# A nanobody against a DUF4262 domain-containing protein

The surface covered by this nanobody consisted of one face of a helix and the loops beside it, a mixture of small and branched hydrophobic side chains with polar and charged neighbours. It belonged to a DUF4262 domain-containing protein from Paenibacillus, and the sequence may represent a single domain.

Target sequence: MQNRLKQVQEFKEKCIQKYGFYVDLAPSEGKDQCNYHTHGVLESFGHLDLQIVFPIDPKIAGALFHSVVDEIRKGQVFQAGVEYFGMVADPNMPMIFKEVWETDRKVLRMLIPDRKGIVPGKQGCDPVFDVQWRE

Starting nanobody: QVQLAESGGGLVQPGGSLRLSCSASGGFGFIFRVGWYRQAPGKQRELVASINLYGDGDTNYADSVKGRFTISRDNVEKRVYLEMNNLKPEDTAVYYCNAKGLFDDYWGQGTQVTVSS

This is the structural model for those sequences.
Amino acid sequence: MQNRLKQVQEFKEKCIQKYGFYVDLAPSEGKDQCNYHTHGVLESFGHLDLQIVFPIDPKIAGALFHSVVDEIRKGQVFQAGVEYFGMVADPNMPMIFKEVWETDRKVLRMLIPDRKGIVPGKQGCDPVFDVQWRE
Amino acid sequence: QVQLAESGGGLVQPGGSLRLSCSASGGFGFIFRVGWYRQAPGKQRELVASINLYGDGDTNYADSVKGRFTISRDNVEKRVYLEMNNLKPEDTAVYYCNAKGLFDDYWGQGTQVTVSS
Repeated sequence: MQNRLKQVQEFKEKCIQKYGFYVDLAPSEGKDQCNYHTHGVLESFGHLDLQIVFPIDPKIAGALFHSVVDEIRKGQVFQAGVEYFGMVADPNMPMIFKEVWETDRKVLRMLIPDRKGIVPGKQGCDPVFDVQWRE
Repeated sequence: QVQLAESGGGLVQPGGSLRLSCSASGGFGFIFRVGWYRQAPGKQRELVASINLYGDGDTNYADSVKGRFTISRDNVEKRVYLEMNNLKPEDTAVYYCNAKGLFDDYWGQGTQVTVSS
């Protein structure tokens, strides 16, 4: 346990040095529950850290976070409730964010659109994706 | 829907060089990794090289092409290139661009590369 904890801490420090943030997967009681967070985005870039609460592959979650942080590095500030277009090849597919309080900090949750490109909360979105609005 | 276009294939002598290009247009296209695959007649399609489109662009190469082929990206022009040097007859194949997206993988139509004297 002590050796494992040291290795995890060293990995997080290397990610901070290389990227300015790291990704953490919060403990889950069920196989279909995923809660991915970033740490370090606020300290490194002055932007809220990010969250995904949808059951996607960890590699895809990582790619999404890195892609959003790439835009943050270019000066993009993402805000809750605003639809952002042009972040995907299809200009008609918006991305939207929700502010969420996690224990003692505010994060910006990325809401994954359905296969039709309809964001959660809008009429016609596949109801499987609506779980992302949960508290 | 994302559509991929390959270009740069052709006929070349052994020891020659070619540069393949892959570009994406249309559709839902959060694309985070692009790869080149090839398929020779009678053989299974195999990975040649791949690259992440985010961060520092981590790459991967098949052992058979290491040192001869280079994959690179141009995020401004939204293109991925495969520079193929010191080509050999065994490199003859149809080369396909593959893009890994949020929900789906996308494939191009393929471009023929023929290495023959």

Nothing was measured in a laboratory: structures and mutation effects alike were computed predictions. Numbering runs sequentially along each chain and follows no antibody scheme.

In the starting model, the binder's F30 and F32 (CDR1) and Y54 (CDR2) lay along the target helix between I60 and S67. In CDR3, L102 met target I112, F103 rested against D114, R115 and F129, and D104 formed a salt bridge with R115. Each round mutated the best design so far, called the parent sequence.

## Round 1: Y54V

Y54V was predicted to impair binding severely. The CDR2 tyrosine had lain against target A63 and H66, and the valine variant could not be placed reliably. Its short, branched side chain probably could not cover the same stretch of helix.

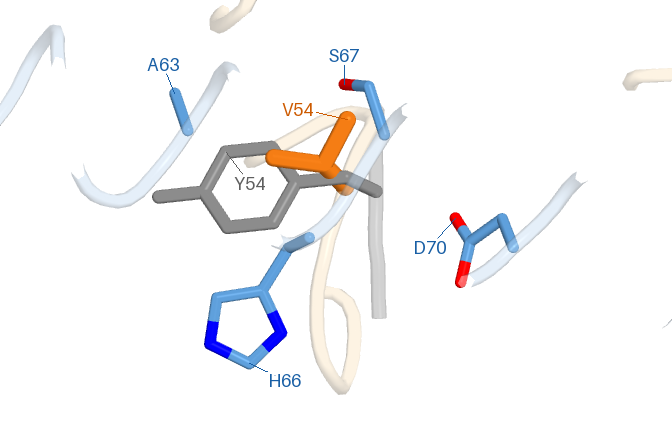
Y54V overlaid on the parent's pose, with the old side chain gray, the new one orange, and target A63, H66, S67 and D70 blue. These views use one predicted model apiece and draw its polar contacts as dashes; some don't hold up in repeat predictions, and the text doesn't count them.

## Round 2: G26F and G27R

Together, G26F and G27R were computed to be highly unfavorable. Both CDR1 glycines had grazed target A89, and no dependable complex emerged without them. Bulky replacements may have crowded or stiffened the loop.

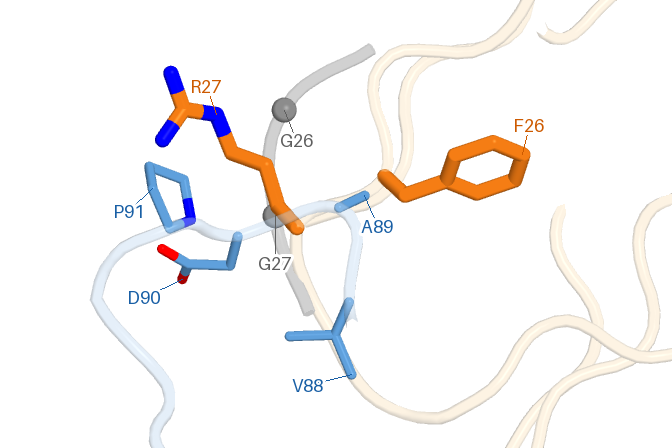
G26F and G27R overlaid on the parent's pose near target V88, A89, D90 and P91.

## Round 3: F32V, Y54F and G55T

Predicted binding diminished sharply with F32V, Y54F and G55T. In the parent, F32 had touched target I60 and A63, Y54 had met A63 and H66, and the G55 backbone had hydrogen-bonded to D70. The variant's placement was uncertain, and the loss could not be traced to one mutation.

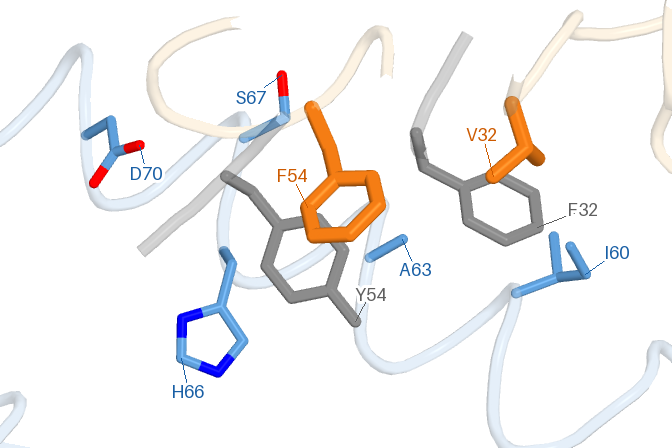
Y54F and F32V beside target I60, A63, H66, S67 and D70.

## Round 4: F32S

F32S was predicted to be harmful. Serine only skimmed target I60 and A63, which phenylalanine had covered, and binder F103 lost its contact with D114. This hydrophobic patch apparently needed a larger partner.

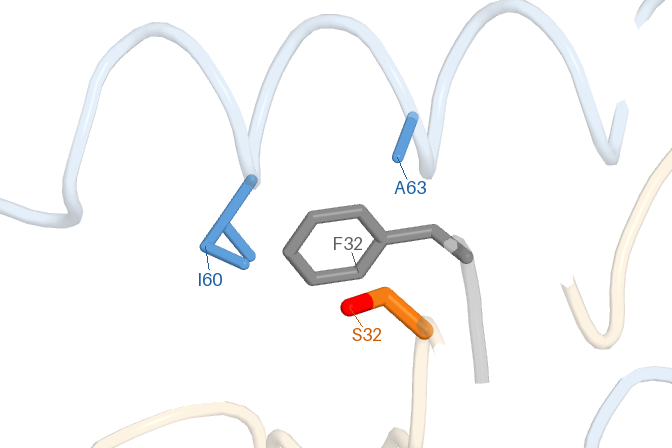
F32S beside target I60 and A63.

## Round 5: G26D

G26D was predicted to diminish binding greatly. Glycine had made only glancing contact with target A89, and the variant had no well-defined position. So faint a contact did not explain the loss, though glycine's small size or flexibility may have mattered.

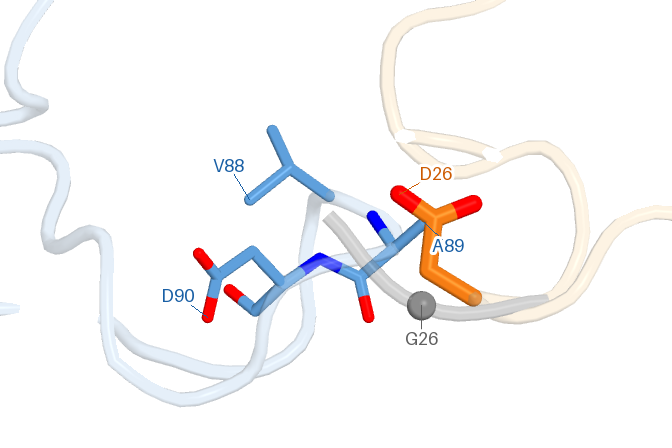
G26D overlaid on the parent's pose near target V88, A89 and D90.

## Round 6: G27S and F32Y

G27S with F32Y was predicted to improve binding, and the pair entered the parent sequence. Where glycine had brushed target A89, S27 hydrogen-bonded to D90, while Y32 kept a ring against I60 and A63. Binder F28 also settled against A89, and the F28 and G29 backbones bonded to D90. Better anchoring of CDR1 was a plausible cause, although neither mutation was tested alone.

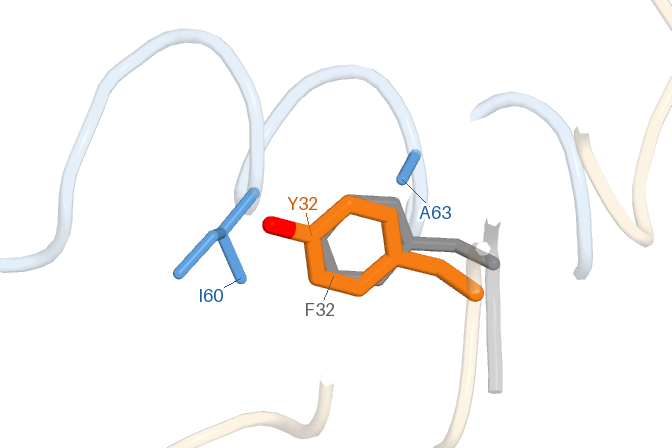
F32Y beside target I60 and A63.

## Round 7: F103Y

F103Y was computed to be unfavorable. Tyrosine retained the contacts with target D114, R115 and F129, reached A89 and M93, and added hydrogen bonds to R115 and the P113 backbone. Binder D56 also gained a salt bridge with K18. However, binder F28 lost its packing against D90, I31 its contact with A89, and G55 its bond to D70. Accommodating the hydroxyl seemingly cost more elsewhere than it returned locally.

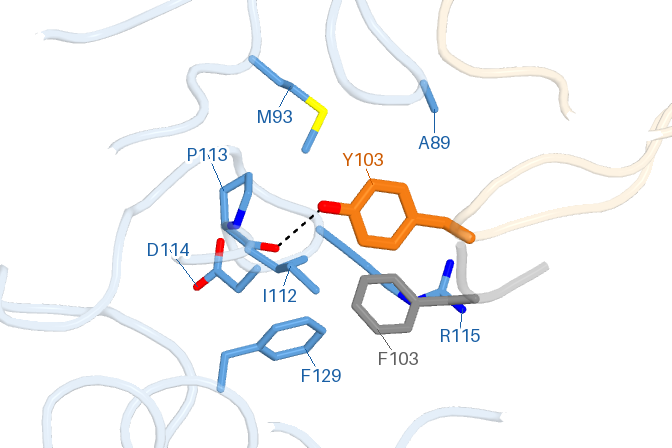
F103Y among target A89, M93, P113, D114, R115 and F129.

## Round 8: Y32F and D56N

Combining Y32F and D56N was predicted to be very harmful. Y32 had covered target I60 and A63, and D56 had just reached K18, but the variant could not be positioned with confidence. Phenylalanine had served at position 32 earlier, which cast suspicion on the lost negative charge without proving the point.

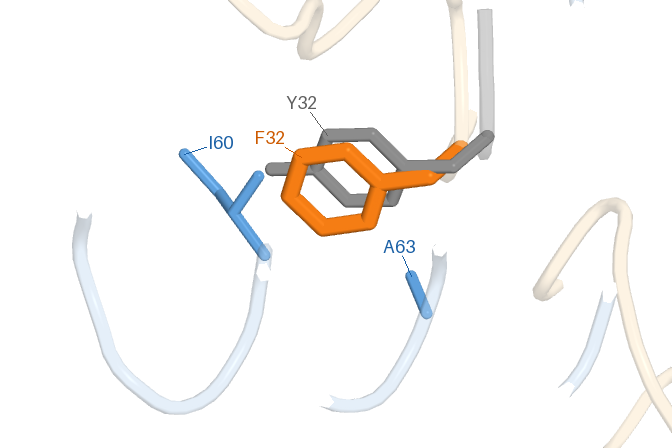
Y32F beside target I60 and A63.

## Round 9: D56M and G101K

D56M and G101K were predicted to impair binding heavily. Binder D56 had been in marginal contact with target K18, as had G101 of CDR3 with I60. With no reliable model of the new complex, these slight contacts left the result unexplained.

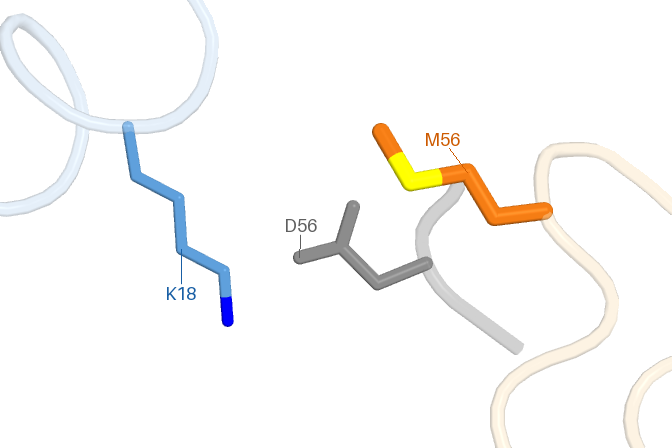
D56M beside target K18.

## Round 10: N52E, G101K and F103Y

The combination of N52E, G101K and F103Y was computed to be strongly unfavorable. N52 of CDR2 had lacked a consistent partner, G101 had grazed target I60, and F103 had rested on D114, R115 and F129. No clear binding arrangement remained. F103Y, already unfavorable alone, may have contributed.

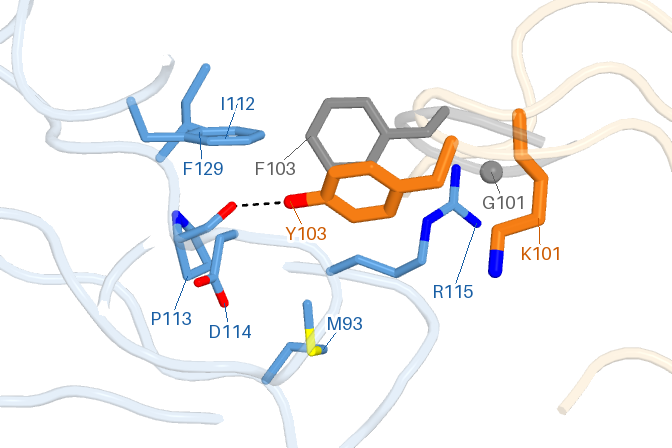
F103Y and G101K with target M93, I112, P113, D114, R115 and F129.

## Round 11: R33T, G101K and F103Y

R33T, G101K and F103Y were predicted to diminish binding steeply. R33 of CDR1 had made no lasting target contact, whereas G101 had bordered target I60 and F103 had occupied the site around R115 and F129. The variant's model was too uncertain to show which contacts survived.

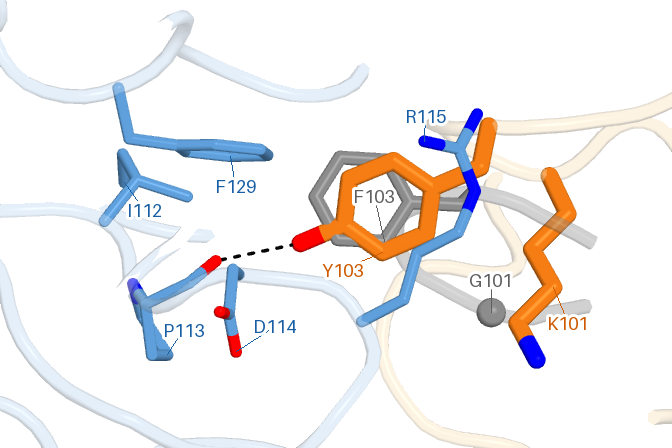
F103Y and G101K with target I112, P113, D114, R115 and F129.

## Round 12: S27T, F28M and Y32Q

Changing CDR1 through S27T, F28M and Y32Q was predicted to be severely harmful. S27 and F28 had held target D90, F28 had also met A89, and Y32 had covered I60 and A63. The variant found no convincing fit, perhaps because flexible chains were poor substitutes for the aromatic rings.

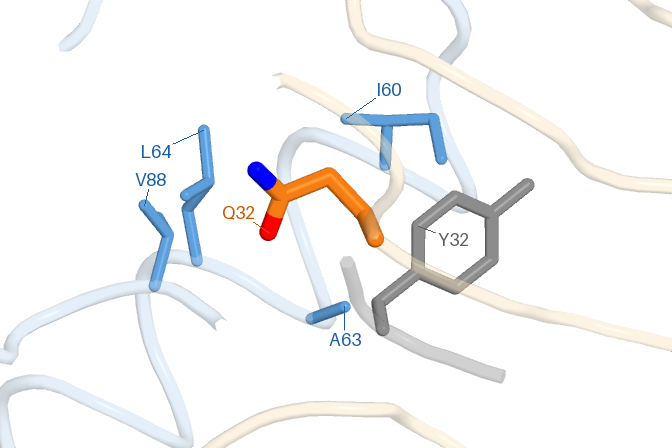
Y32Q beside target I60, A63, L64 and V88.

## Round 13: R33T and F103Y

R33T with F103Y was predicted to impair binding greatly. Y103 again added bonds to target R115 and the P113 backbone, while binder F28, I31 and G55 lost the same contacts as in round 7. The larger penalty here implicated R33T. Neither arginine nor threonine engaged the target steadily, so any such effect was probably indirect.

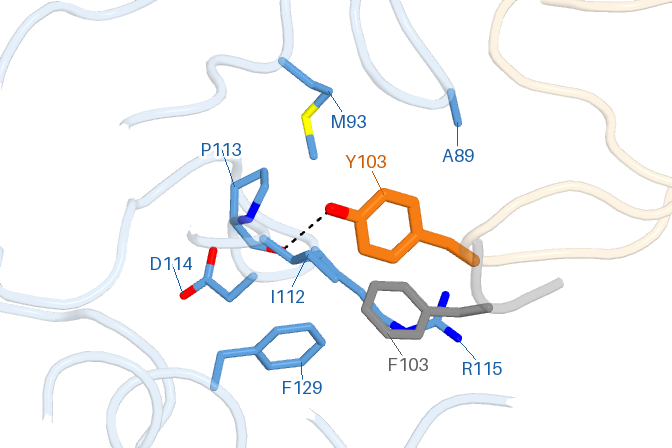
F103Y among target A89, M93, P113, R115 and F129.

## Round 14: S27G, N52E and G101K

S27G, N52E and G101K were predicted to boost binding, and all were carried forward. The nanobody shifted on the target. K101, replacing a glycine that had grazed I60, lay along V88 and A89 and hydrogen-bonded to the G86 backbone. Position 52, previously unengaged, now placed a glutamate against the oppositely charged K59.

Binder residues 27 and 28 released target D90, and F28 left A89, while F30 gained V68, M87 and a backbone hydrogen bond to S67. N52E and G101K had also appeared in round 10, so their value evidently depended on glycine at 27, phenylalanine at 103, or both.

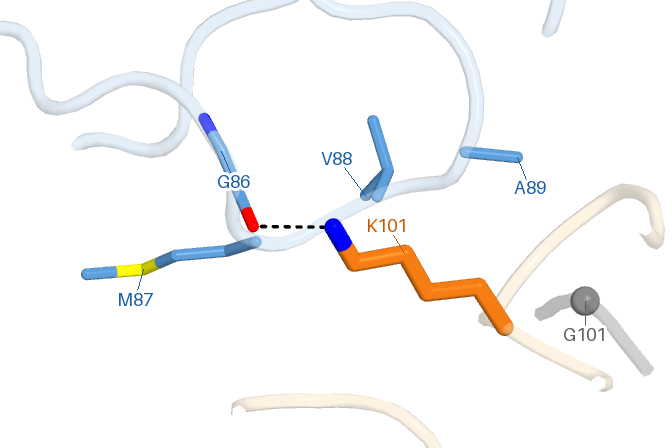
G101K beside target G86, M87, V88 and A89.

## Round 15: K101P, L102K and D104G

K101P, L102K and D104G were computed to be very unfavorable. K101 had gripped the target loop at G86, L102 had contacted V88 and I112 and paired its backbone with that of A89, and D104 had merely brushed A89. The variant had no trustworthy placement. Proline may have distorted CDR3, or lysine at 102 may have brought charge into a hydrophobic site.

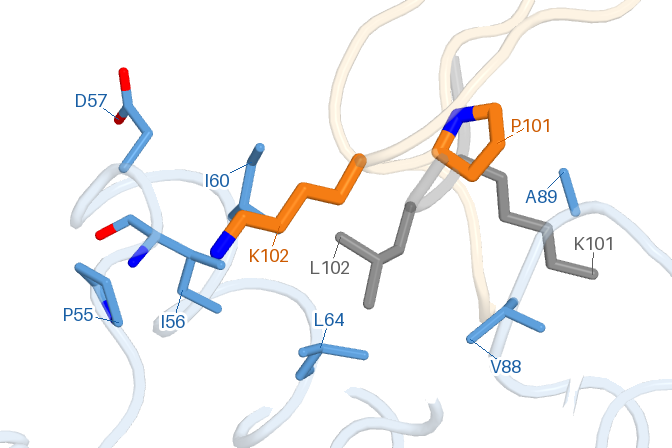
L102K and K101P overlaid on the parent's pose near target I60, L64, V88 and A89.

## Round 16: D104G

On its own, D104G was predicted to be helpful, and it joined the parent sequence. Glycine touched target A89 as lightly as aspartate had, but binder L102 now reached I60. Added flexibility or removal of the charge may have let CDR3 settle. This result pointed to K101P, L102K or both as the source of the previous loss.

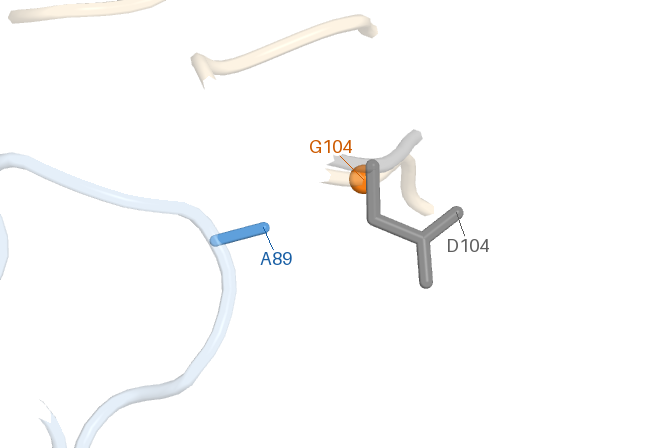
D104G beside target A89.

## Round 17: F30I, Y32N and L102V

Predicted binding was badly impaired by F30I, Y32N and L102V. F30 had contacted target L64, S67, V68 and M87, Y32 had met I60, and L102 had spanned I60, V88 and I112. No secure fit was found, plausibly because the smaller side chains left hydrophobic surface uncovered.

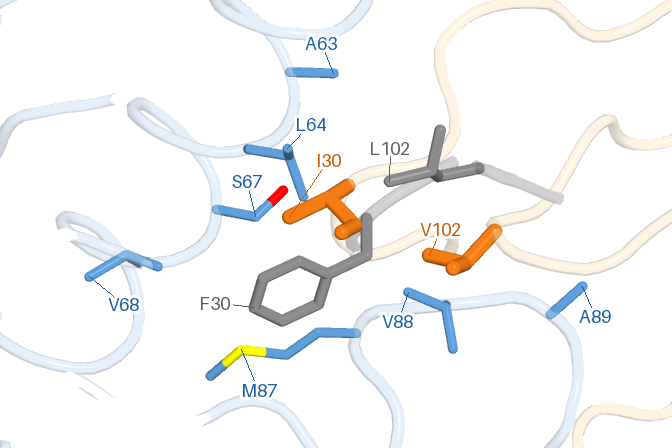
F30I and L102V among target L64, S67, V68, M87, V88 and A89.

## What the target wants from a binder

The best design came from round 16. It carried F32Y, N52E, G101K and D104G and was predicted to bind far better than the starting nanobody.

Final sequence: QVQLAESGGGLVQPGGSLRLSCSASGGFGFIYRVGWYRQAPGKQRELVASIELYGDGDTNYADSVKGRFTISRDNVEKRVYLEMNNLKPEDTAVYYCNAKKLFGDYWGQGTQVTVSS

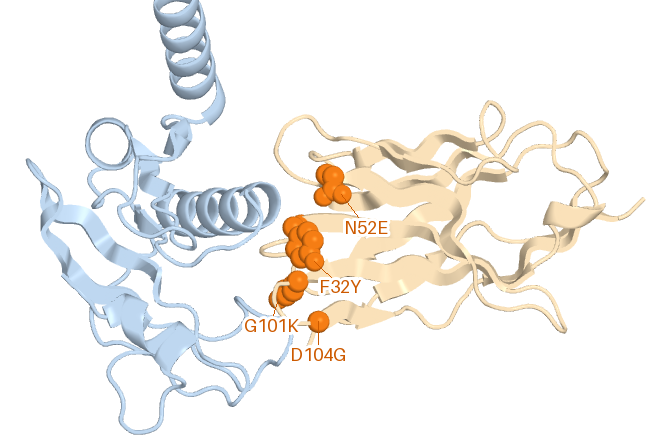
The final complex, with the target pale blue, the binder pale orange, and side chains that differ from the start as orange spheres.

In this confidently modelled interface, the predictions favored aromatic binder residues along the target helix: F30 against L64, V68 and nearby M87, Y32 against I60, and Y54 across G62, A63 and H66 with a hydrogen bond to S67. Binder E52 supplied an acidic neighbour for K59, although framework K78 remained close to the like charge of target K74.

On the target loops, they favored leucine at binder position 102 to bridge V88 and I112 to the helix, and phenylalanine over tyrosine at 103, against V88, I112, P113, R115 and F129. The target's backbone offered hydrogen bonds, at G86 to binder K101 and at A89 to L102 and Y106. Lysine at 101 was favored only in combination with G27, E52 and F103.

The predictions also favored glycine at binder positions 26 and 104 and retention of R33, despite little or no direct contact. They argued against shrinking the rings at 32 and 54 and, less directly, against smaller side chains at 30 and 102 or a charge at 102.